Our target is a nucleotidyltransferase domain-containing protein from candidate division KSB1 bacterium, possibly one domain of a longer chain.

The target sequence: MIVNTIVKHAKAARIILFGSRARQDAHPRSDYDVAIDDPQLTPALLAKLRAELEALPTLLNIDLVWINHAAPVLRHRILSEGKTLYE

The starting antibody, heavy and light variable domains, each numbered sequentially along its own chain: VH: EVQLVESGGGLVQPGGSLRLSCAASGFTFSDSSMSWVRQAPGKGLEWVANIYRGLGRTYYLDSLKGRFTISRDNAKNSLYLQMNSLRAEDTAVYYCARAGYRDIKDNKPWGQGTLVTVSS VL: DIQMTQSPSSLSASVGDRVTITCRASQGELSVLAWYQQKPGKAPKLLLYADTNLASGVPSRFSGSGSGTDFTLTISSLQPEDFATYYCQQKYIDTTTFGQGTKVEIK

Backbone model:
């Protein structure tokens, strides 16, 4: 669901789960923290992806982070704890 | 042209060890996560292990954990599977494959396989 | 414990038939589904990735559909070269699981 929605628009992307669900300490209602690694992504496409993820039939929030433009501390956290969903 | 070539299979007695190799070419090996998948004669596909790019984290089928070790050498464009304490049920063709789908120029994501036979 | 349920386990069909194979995944939100074709004595070949995307060089008679945990591979008009065994594959975080396979045989 989440992965194929992103891949539909960004087929060359790497998609990484991070945060509590990647650490396996998530509450059942925890958000999905998802990073996208795609140097060719644009701010317009990122906004479109966020809108489409919000429209998915799930009660949970999906936070999408563009790793290529993330602050260094966040990027390091994503790479150290993250688990690859798609590449 | 992407190529994956497995080697190191053969006949081994139960309890023995064997090390499989996979030589990769035609893509940037260090940027690819890699997988071993096996198929017992007349049976379906069974995932064995993954090794990710970057930090090289490894993951195994639960029943194989502790007996099998996946590793890689990016300088040699090579993937390895160390198999210890082999059993008859480990008899299979072992395939090397890319674990991802991006950067595939050709639709040839798997090697030809190498046969491991565990028999007394 | 990740379970993949693929059905049917085998089917017989004629050239020109529409063939449908189903796969039930244990997770839908974070998972990725792929479909593979395997002919006897050959390595598997990727048909579809990320649920519904057609792999390079795969004919358009192959298509995928699905929602949540239920996925379908369809061959719109079966050709002689399509007699093979088909596998679905789910990747869920660190776990990868293949379905049991569906053998498509000539009727």
């Amino acid at each position: 669901m989440i992965v194929n929605t992103i891949v539909k628009h960004a087929k060359a992307a790497r998609i990484i789960l991070f945060g509590s669900r990647a650490r396996q300490d998530a509450h059942p209602r925890s958000d999905y923290d998802v990073a996208i690694d795609d140097p060719q992504l644009t701010p317009a496409l990122l906004a479109k992806l966020r809108a489409e993820l919000e429209a998915l039939p799930t009660l949970l929030n999906i936070d999408l982070v563009w790793i290529n433009h993330a602050a260094p501390v966040l990027r390091h956290r994503i790479l150290s704890e993250g688990k690859t969903l798609y590449e | 042209e992407v190529q994956l070539v497995e080697s190191g299979g053969g006949l081994v007695q139960p309890g023995g060890s064997l090390r499989l190799s996979c030589a990769a070419s035609g893509f940037t090996f260090s940027d690819s996560s890699m997988s071993w998948v096996r198929q017992a004669p007349g049976k379906g596909l069974e995932w064995v292990a993954n090794i990710y790019r970057g930090l090289g984290r490894t993951y195994y089928l639960d029943s194989l954990k502790g007996r099998f070790t996946i590793s890689r050498d990016n300088a040699k464009n090579s993937l390895y599977l160390q198999m210890n304490s082999l059993r008859a049920e480990d008899t299979a063709v072992y395939y090397c494959a890319r674990a991802g789908y991006r950067d595939i120029k050709d639709n040839k994501p798997w090697g030809q396989g190498t046969l491991v036979t565990v028999s007394s | 414990d990740i379970q993949m349920t693929q059905s049917p386990s085998s089917l017989s069909a004629s050239v020109g038939d529409r063939v449908t194979i189903t796969c039930r995944a244990s997770q839908g939100e974070l998972s990725v589904l792929a479909w593979y074709q395997q002919k006897p004595g050959k390595a598997p070949k990727l048909l579809l990735y990320a649920d519904t995307n057609l792999a390079s060089g795969v004919p358009s008679r192959f298509s995928g559909s699905g929602s949540g945990t239920d996925f379908t591979l369809t061959i719109s008009s079966l050709q002689p070269e399509d007699f093979a065994t088909y596998y679905c594959q789910q990747k869920y975080i660190d776990t990868t699981t293949f379905g049991q396979g569906t053998k498509v045989e000539i009727k």

Everything you'll hear about structure or binding is computed from modeled complexes of the antibody and its target; none of it has been measured.

We begin with two heavy-chain substitutions, R57W and G100L. With the starting antibody as the baseline, the pair is predicted to lower affinity for the target by a wide margin. In the baseline, heavy Arg57 hydrogen-bonds to the backbone of the target's Gly82, while heavy Gly100 only grazes the target's Glu87. With both changed, the model can't place the antibody reliably, so there are no new contacts to read. One possible reason is bulk: both replacements are large, hydrophobic side chains. The baseline stays as it was.

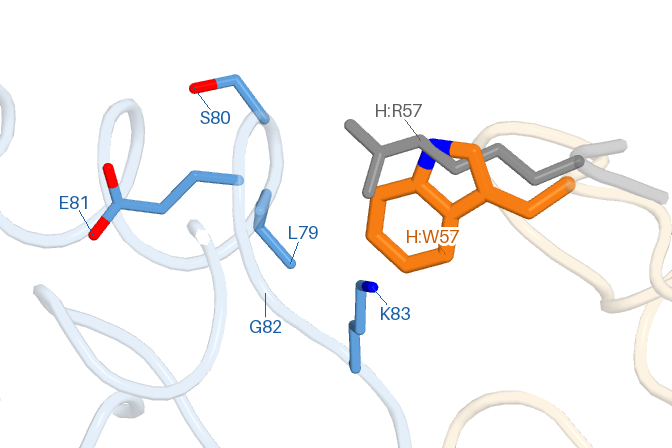
Heavy R57W, with the old side chain in gray, the new one in orange and the target's Leu79, Ser80, Glu81, Gly82 and Lys83 in blue, the variant laid onto the earlier design's pose. Each close-up shows one of several predicted models, with close polar atoms joined by dashes; the description keeps to bonds found in a majority of the models.

Next, still on the heavy chain, come Y52E and L55R. If the binder undergoes both, its complex with the target is predicted to form more readily. The new side chains don't tell us why. Glu52 touches the target's Thr84 as lightly as Tyr52 did, and position 55 has no lasting contact before or after. The changes are elsewhere: heavy Asp31 gains a salt bridge with the target's Arg14, light Ile93 now packs against Leu85, and light Asp51 gives up a hydrogen bond to Asn4. Both substitutions go into the baseline.

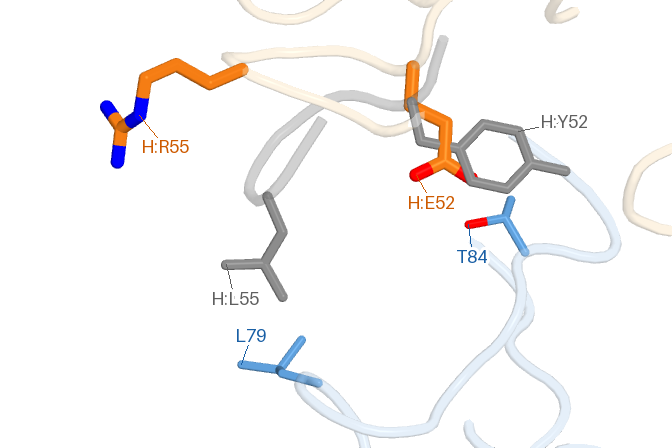
Heavy Y52E and L55R beside the target's Leu79 and Thr84.

Now one heavy-chain change, G100H, joins two on the light chain, Y49W and I93Q. The likely effect of the three together is that binding gets much weaker, according to the prediction. Before the change, light Ile93 packs on the target's Lys83 and Leu85, light Tyr49 brushes Lys11 and Tyr86, and heavy Gly100 sits lightly by Glu87. Afterward the modeled placement is too uncertain to interpret. Polar glutamine may suit the greasy side of Leu85 less well than isoleucine, but nothing here separates the three. We keep the previous baseline.

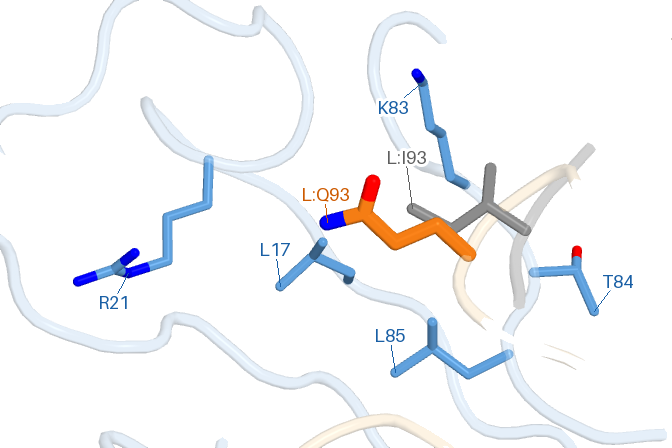
Light I93Q near the target's Leu17, Arg21, Lys83, Thr84 and Leu85.

The next design takes heavy G54W with light E29L and V32I. With the current antibody as the baseline, this trio is predicted to raise affinity for the target. Heavy Gly54 had no steady contact; Trp54 packs on the target's Leu79. Light Glu29 already paired with Ile2 through its backbone and packed on Tyr32. Leu29 keeps both, adds a backbone pairing with Met1, and also packs on Met1, Ile2 and Thr58. Light Ile32 stays against Val3, as valine did. Heavy Arg55 now hydrogen-bonds to the backbones of Leu79, Ser80 and Gly82, though Asp31 loses its salt bridge with Arg14. Added nonpolar surface plausibly helps, but the credit is shared. All three join the baseline.

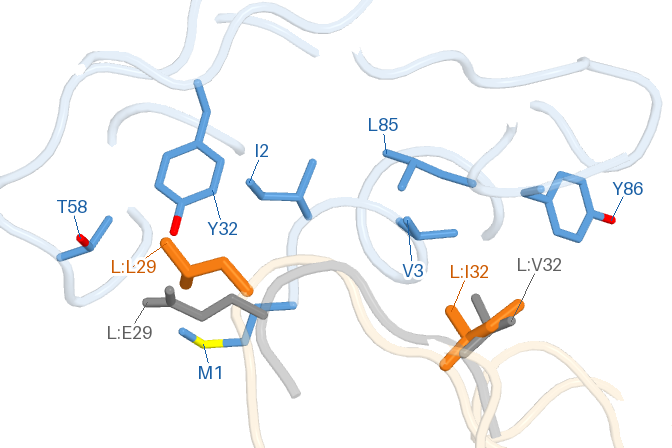
Light E29L and V32I with the target's Met1, Ile2, Val3, Tyr32, Thr58, Leu85 and Tyr86.

Two heavy-chain substitutions follow, W54V and R102W. If the binder undergoes them, its complex with the target is expected to form less readily. Val54 loses the packing on Leu79. Arg102 had been busy: a hydrogen bond to the backbone of the target's Ala12, packing on Ala12, Ala13, Arg14 and Glu87, and a backbone pairing with Glu87. Trp102 keeps only the Glu87 contacts. Tryptophan has neither arginine's charge nor its capacity for several hydrogen bonds, which may matter here. Neither change is carried forward.

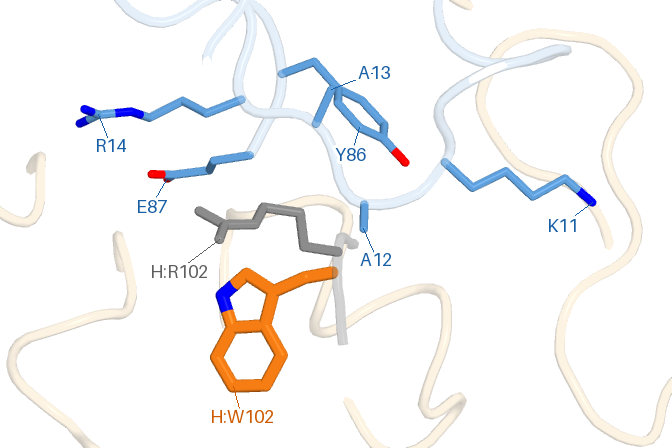
Heavy R102W beside the target's Lys11, Ala12, Ala13, Arg14, Tyr86 and Glu87.

On the light chain, we now try A50P, D51Y and D94G. The likely effect, by the model's reckoning, is that binding gets weaker. Yet the local contacts look respectable: Pro50 keeps Ala50's packing on the target's Val7 and adds Tyr86, Tyr51 still packs on Asn4 as Asp51 did, and position 94 has no steady contact either way. Light Gly28 even gains a backbone hydrogen bond with Met1. Heavy Arg102 loses its packing on Ala12 and Ala13, but that hardly settles the matter. The baseline is unchanged.

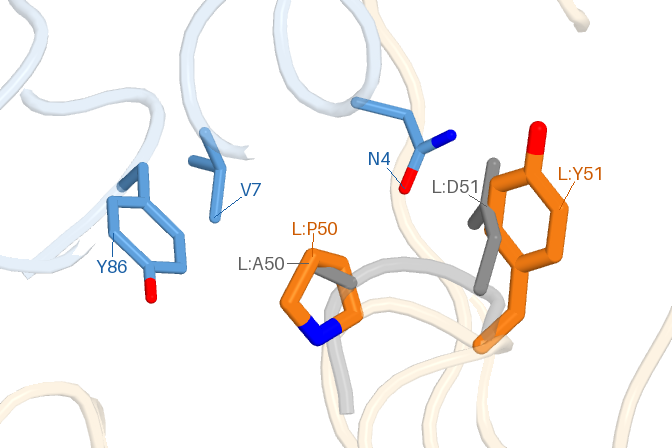
Light A50P and D51Y with the target's Asn4, Val7 and Tyr86.

Next is heavy E52K together with light L29I. Against the baseline, the pair is predicted to lower affinity for the target. This one is instructive, because Lys52 forms a salt bridge with the target's Glu87, where Glu52 had merely grazed Thr84. Light Ile29 keeps Leu29's packing but loses its backbone pairing with Met1. Meanwhile heavy Arg55 drops all three of its hydrogen bonds to the target's backbone, and Arg57 picks up one to Ser80. Perhaps the new salt bridge doesn't repay those losses. We go back to Glu52 and Leu29.

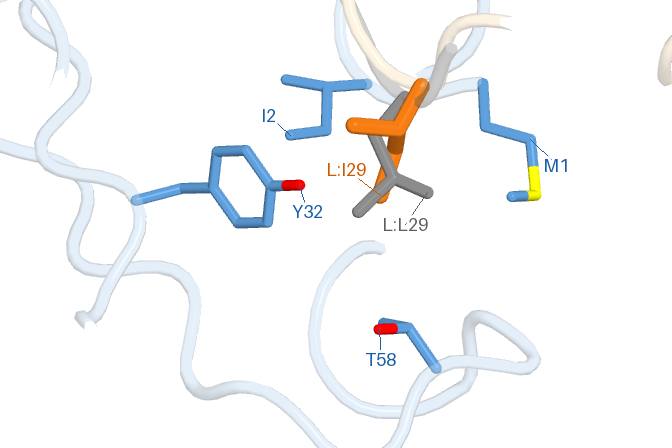
Light L29I near the target's Met1, Ile2, Tyr32 and Thr58.

The following design combines heavy D31N with light L30F and I93V. If the binder undergoes all three, its complex with the target is predicted to form far less readily. At the changed positions, little seems lost. Asn31 lightly touches Glu87, Phe30 keeps Leu30's packing on the target's Leu17, Tyr32 and Leu85 and adds Ile2, and Val93 stays on Lys83. Elsewhere, heavy Arg102 loses its hydrogen bond to Ala12 and its packing on Ala13. The contacts don't account for so large a drop, and the baseline stands.

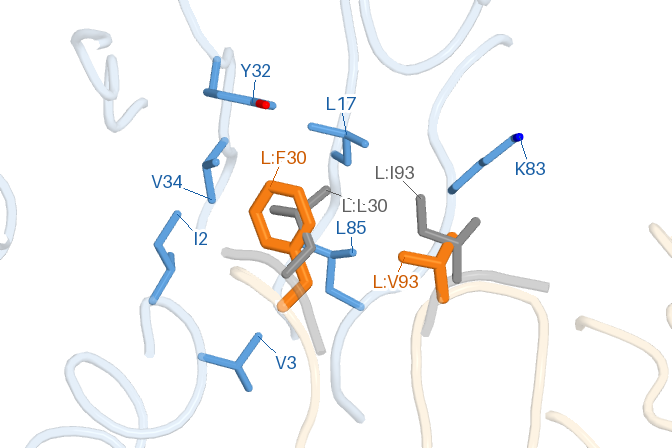
Light L30F and I93V beside the target's Ile2, Val3, Leu17, Tyr32, Val34, Lys83 and Leu85.

Back to the light chain alone, with S31P and D51S. The likely effect is that binding gets much weaker, again as a prediction. Ser31 had only a light touch on the target's Met1, and Pro31 has no steady contact. Ser51 trades Asp51's packing on Asn4 for a hydrogen bond to the same residue. Light Tyr49 loses its packing on Tyr86, and heavy Arg102 loses Ala13. Proline's rigidity could disturb the loop, but the contacts can't confirm it. Neither substitution is kept.

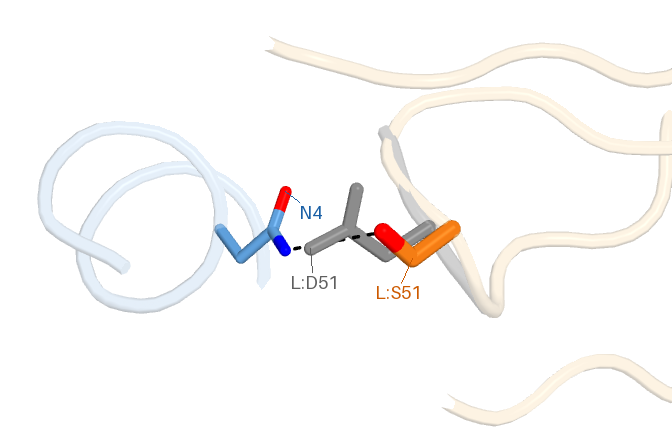
Light D51S beside the target's Asn4.

Now light I32V and D51A. Relative to the baseline, they are predicted to lower affinity for the target. Val32 still packs on the target's Val3, just as Ile32 does. Ala51, however, barely reaches Asn4, which Asp51 packs against, and heavy Arg55 loses its hydrogen bond to the backbone of Ser80. Alanine's smaller side chain offers less to Asn4, a modest reason at best. The baseline keeps Ile32 and Asp51.

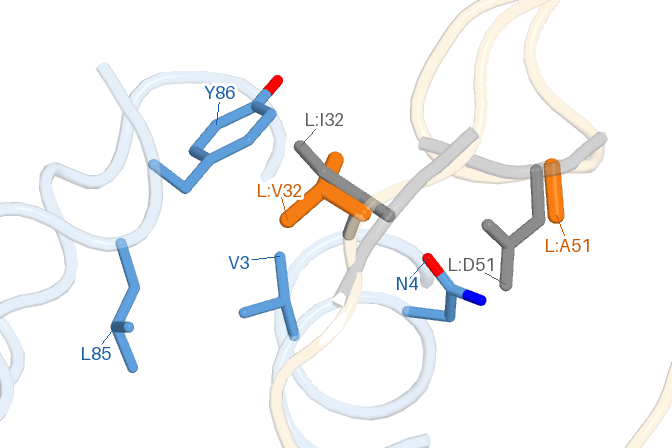
Light I32V and D51A with the target's Val3, Asn4, Leu85 and Tyr86.

Heavy R102K comes next, paired with light Y49V. If the binder undergoes this pair, its complex with the target is modeled to form less readily. Lys102 retains packing on the target's Ala12 and Glu87 and the backbone pairing with Glu87, but not Arg102's hydrogen bond to Ala12 or its contacts with Ala13 and Arg14. Val49 scarcely meets Tyr86, where Tyr49 packed. Lysine keeps the positive charge, so charge alone is probably not what position 102 supplies. We stay with the baseline.

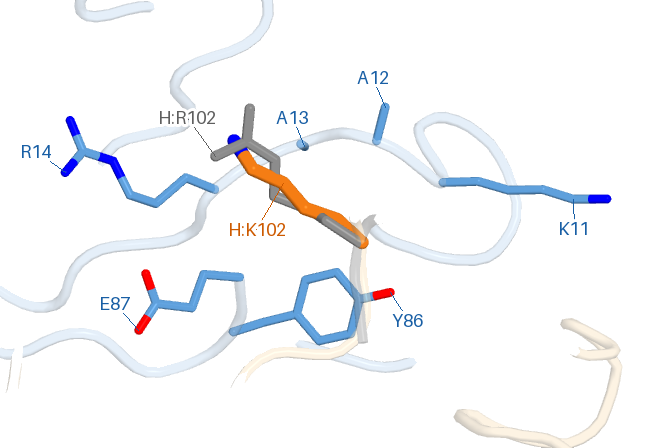
Heavy R102K near the target's Lys11, Ala12, Ala13, Arg14, Tyr86 and Glu87.

The next three are heavy S33H and R102Y with light Y49W. The likely effect is that binding gets much weaker, as far as the model can tell. The baseline has Ser33 hydrogen-bonded to the target's Glu87, Arg102 spread across Ala12 through Arg14 and Glu87, and Tyr49 packed on Tyr86. The altered antibody has no dependable modeled placement, so we can't say which contact fails first. Histidine's greater size at 33 may be part of it. All three are dropped.

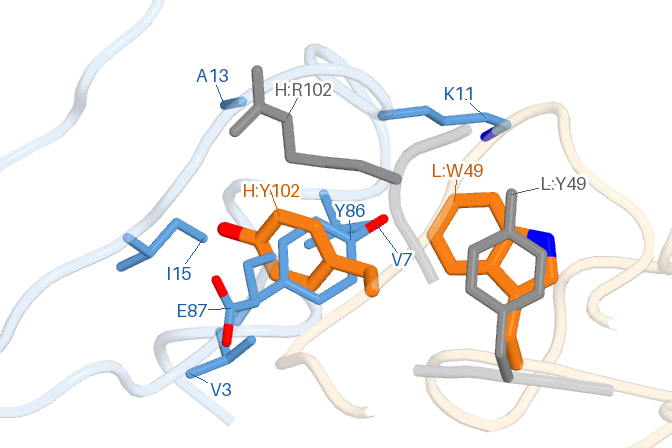
Heavy R102Y and light Y49W with the target's Val3, Val7, Lys11, Ala13, Ile15, Tyr86 and Glu87, the variant laid onto the earlier design's pose.

Now an aspartate goes into each chain: heavy W54D and light L29D. Compared with the baseline, the pair is predicted to keep affinity for the target about level. Asp54 gives up Trp54's packing on Leu79 but forms a salt bridge with the target's Arg14. Asp29 loses Leu29's backbone pairing with Met1 and packing on Thr58, yet gains a hydrogen bond to Tyr32. New polar contacts may offset the lost nonpolar ones. With no predicted gain, the baseline remains.

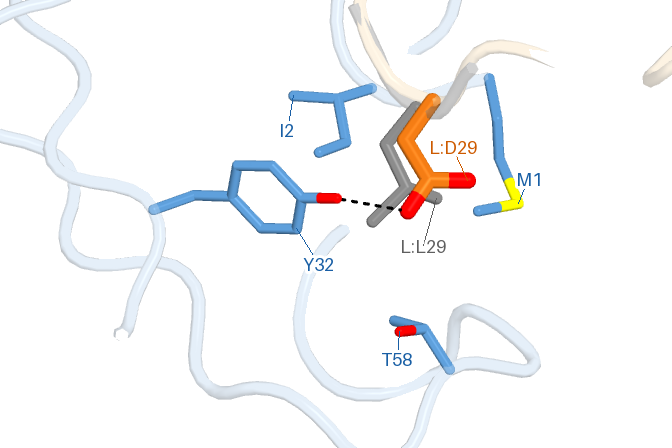
Light L29D beside the target's Met1, Ile2, Tyr32 and Thr58.

We turn to heavy S33D with light D94N. If the binder undergoes both, its complex with the target is predicted to form far less readily. Ser33's hydrogen bond to the target's Glu87 gives way to one made by Asp33's backbone, with the new negative charge close to Glu87's own. That repulsion is a reasonable suspect. Asn94 gains light touches on Lys83 and Thr84, while heavy Arg102 loses its contacts with Ala12 and Ala13. The baseline holds.

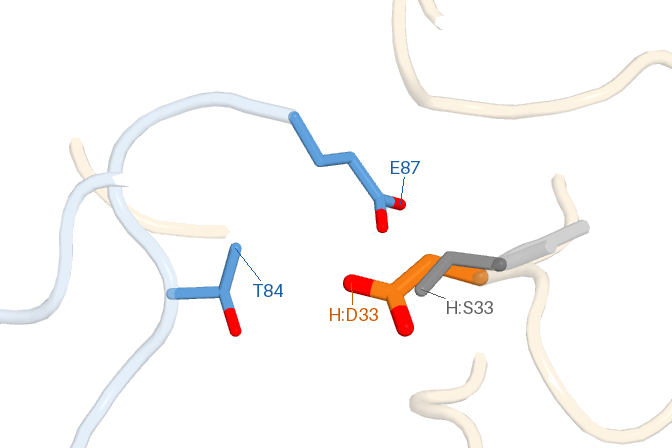
Heavy S33D with the target's Thr84 and Glu87.

What about the opposite charge at that position? Here heavy S33R is joined by R57Y. The likely effect is that binding gets much weaker, in the model's prediction. Ser33's hydrogen bond to Glu87 and Arg57's to the backbone of Gly82 are both at stake, and no trustworthy arrangement replaces them. Arginine should attract Glu87, but it is far larger than serine, so crowding is possible. Ser33 and Arg57 stay.

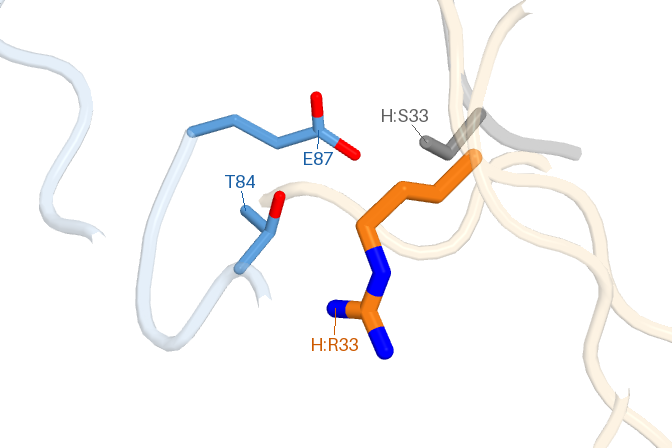
Heavy S33R beside the target's Thr84 and Glu87.

The next design carries heavy R53D and K105Y. Measured against the baseline, the two are predicted to raise affinity for the target. Arg53 sat near the target's Arg14, like charge facing like. Asp53 forms a salt bridge with Arg14 instead, although it also lies close to the negative Glu87. Around it, Glu52 gains a hydrogen bond to Thr84, and Trp54 extends its packing to Arg14 and Ile16. Position 105 has no steady contact before or after. Replacing repulsion with attraction is the likeliest reason, though Tyr105 can't be excluded. Both enter the baseline.

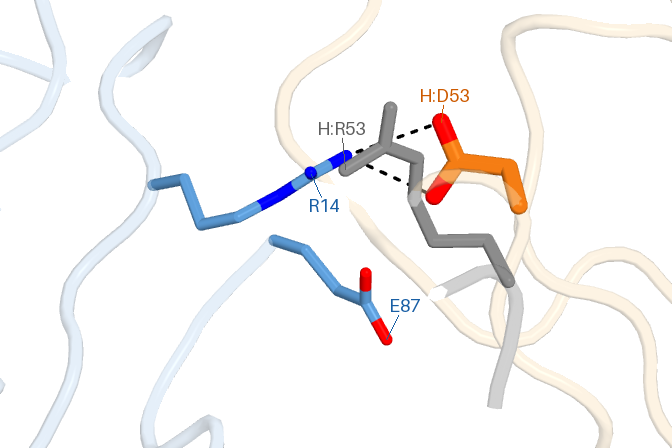
Heavy R53D with the target's Arg14 and Glu87.

Then heavy R102H with light I93N. If the binder undergoes these, its complex with the target is expected to form far less readily. The antibody also settles in a different modeled position. His102 packs on the target's Arg23, having left Arg102's whole set of contacts around Ala12, Arg14, Tyr86 and Glu87. Asn93 hydrogen-bonds to Arg14, where Ile93 had packed on Leu17 and Lys83. Histidine is shorter than arginine and may not hold the original arrangement. The baseline is kept.

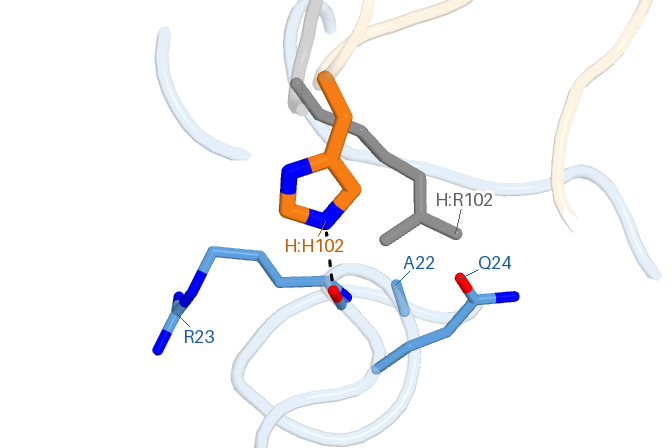
Heavy R102H near the target's Ala22, Arg23 and Gln24, with the old binder laid onto the new pose.

That was the last trial, so the baseline is our overall best, predicted to bind far better than the starting antibody. It carries heavy Y52E, R53D, G54W, L55R and K105Y, and light E29L and V32I.

The final antibody: VH: EVQLVESGGGLVQPGGSLRLSCAASGFTFSDSSMSWVRQAPGKGLEWVANIEDWRGRTYYLDSLKGRFTISRDNAKNSLYLQMNSLRAEDTAVYYCARAGYRDIYDNKPWGQGTLVTVSS VL: DIQMTQSPSSLSASVGDRVTITCRASQGLLSILAWYQQKPGKAPKLLLYADTNLASGVPSRFSGSGSGTDFTLTISSLQPEDFATYYCQQKYIDTTTFGQGTKVEIK

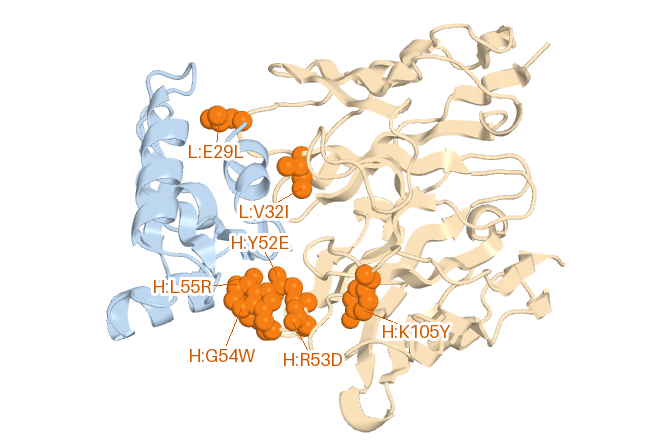
The whole final complex, target in pale blue and binder in pale orange, with the side chains that differ from the start as orange spheres.

So what does this target want, as far as the predictions go? On the heavy chain, they favor arginine at 102, reaching Ala12, Arg14 and Glu87; tryptophan, lysine, tyrosine and histidine all fare worse, always in company with other changes. They favor small, uncharged serine at 33 beside Glu87, and arginine at 57 for the backbone near Gly82. Aspartate at 53 suits Arg14. Tryptophan at 54 offers nonpolar packing, though aspartate there was tolerated alongside light L29D. Arginine at 55 reaches the target's backbone.

On the light chain, they favor nonpolar side chains at 30, 32 and 93, facing Leu17, Val3 and Lys83's surroundings. Shape seems to matter as well, since designs with phenylalanine at 30 or valine at 93 did poorly. Leucine at 29 works well, but it isn't the only option. Keeping Tyr49 and Asp51 looks prudent.

What to avoid: bulk or negative charge at heavy 33, large side chains at heavy 100, and trading away Arg102. Most of these lessons come from combined substitutions, so treat them as leads to test one at a time.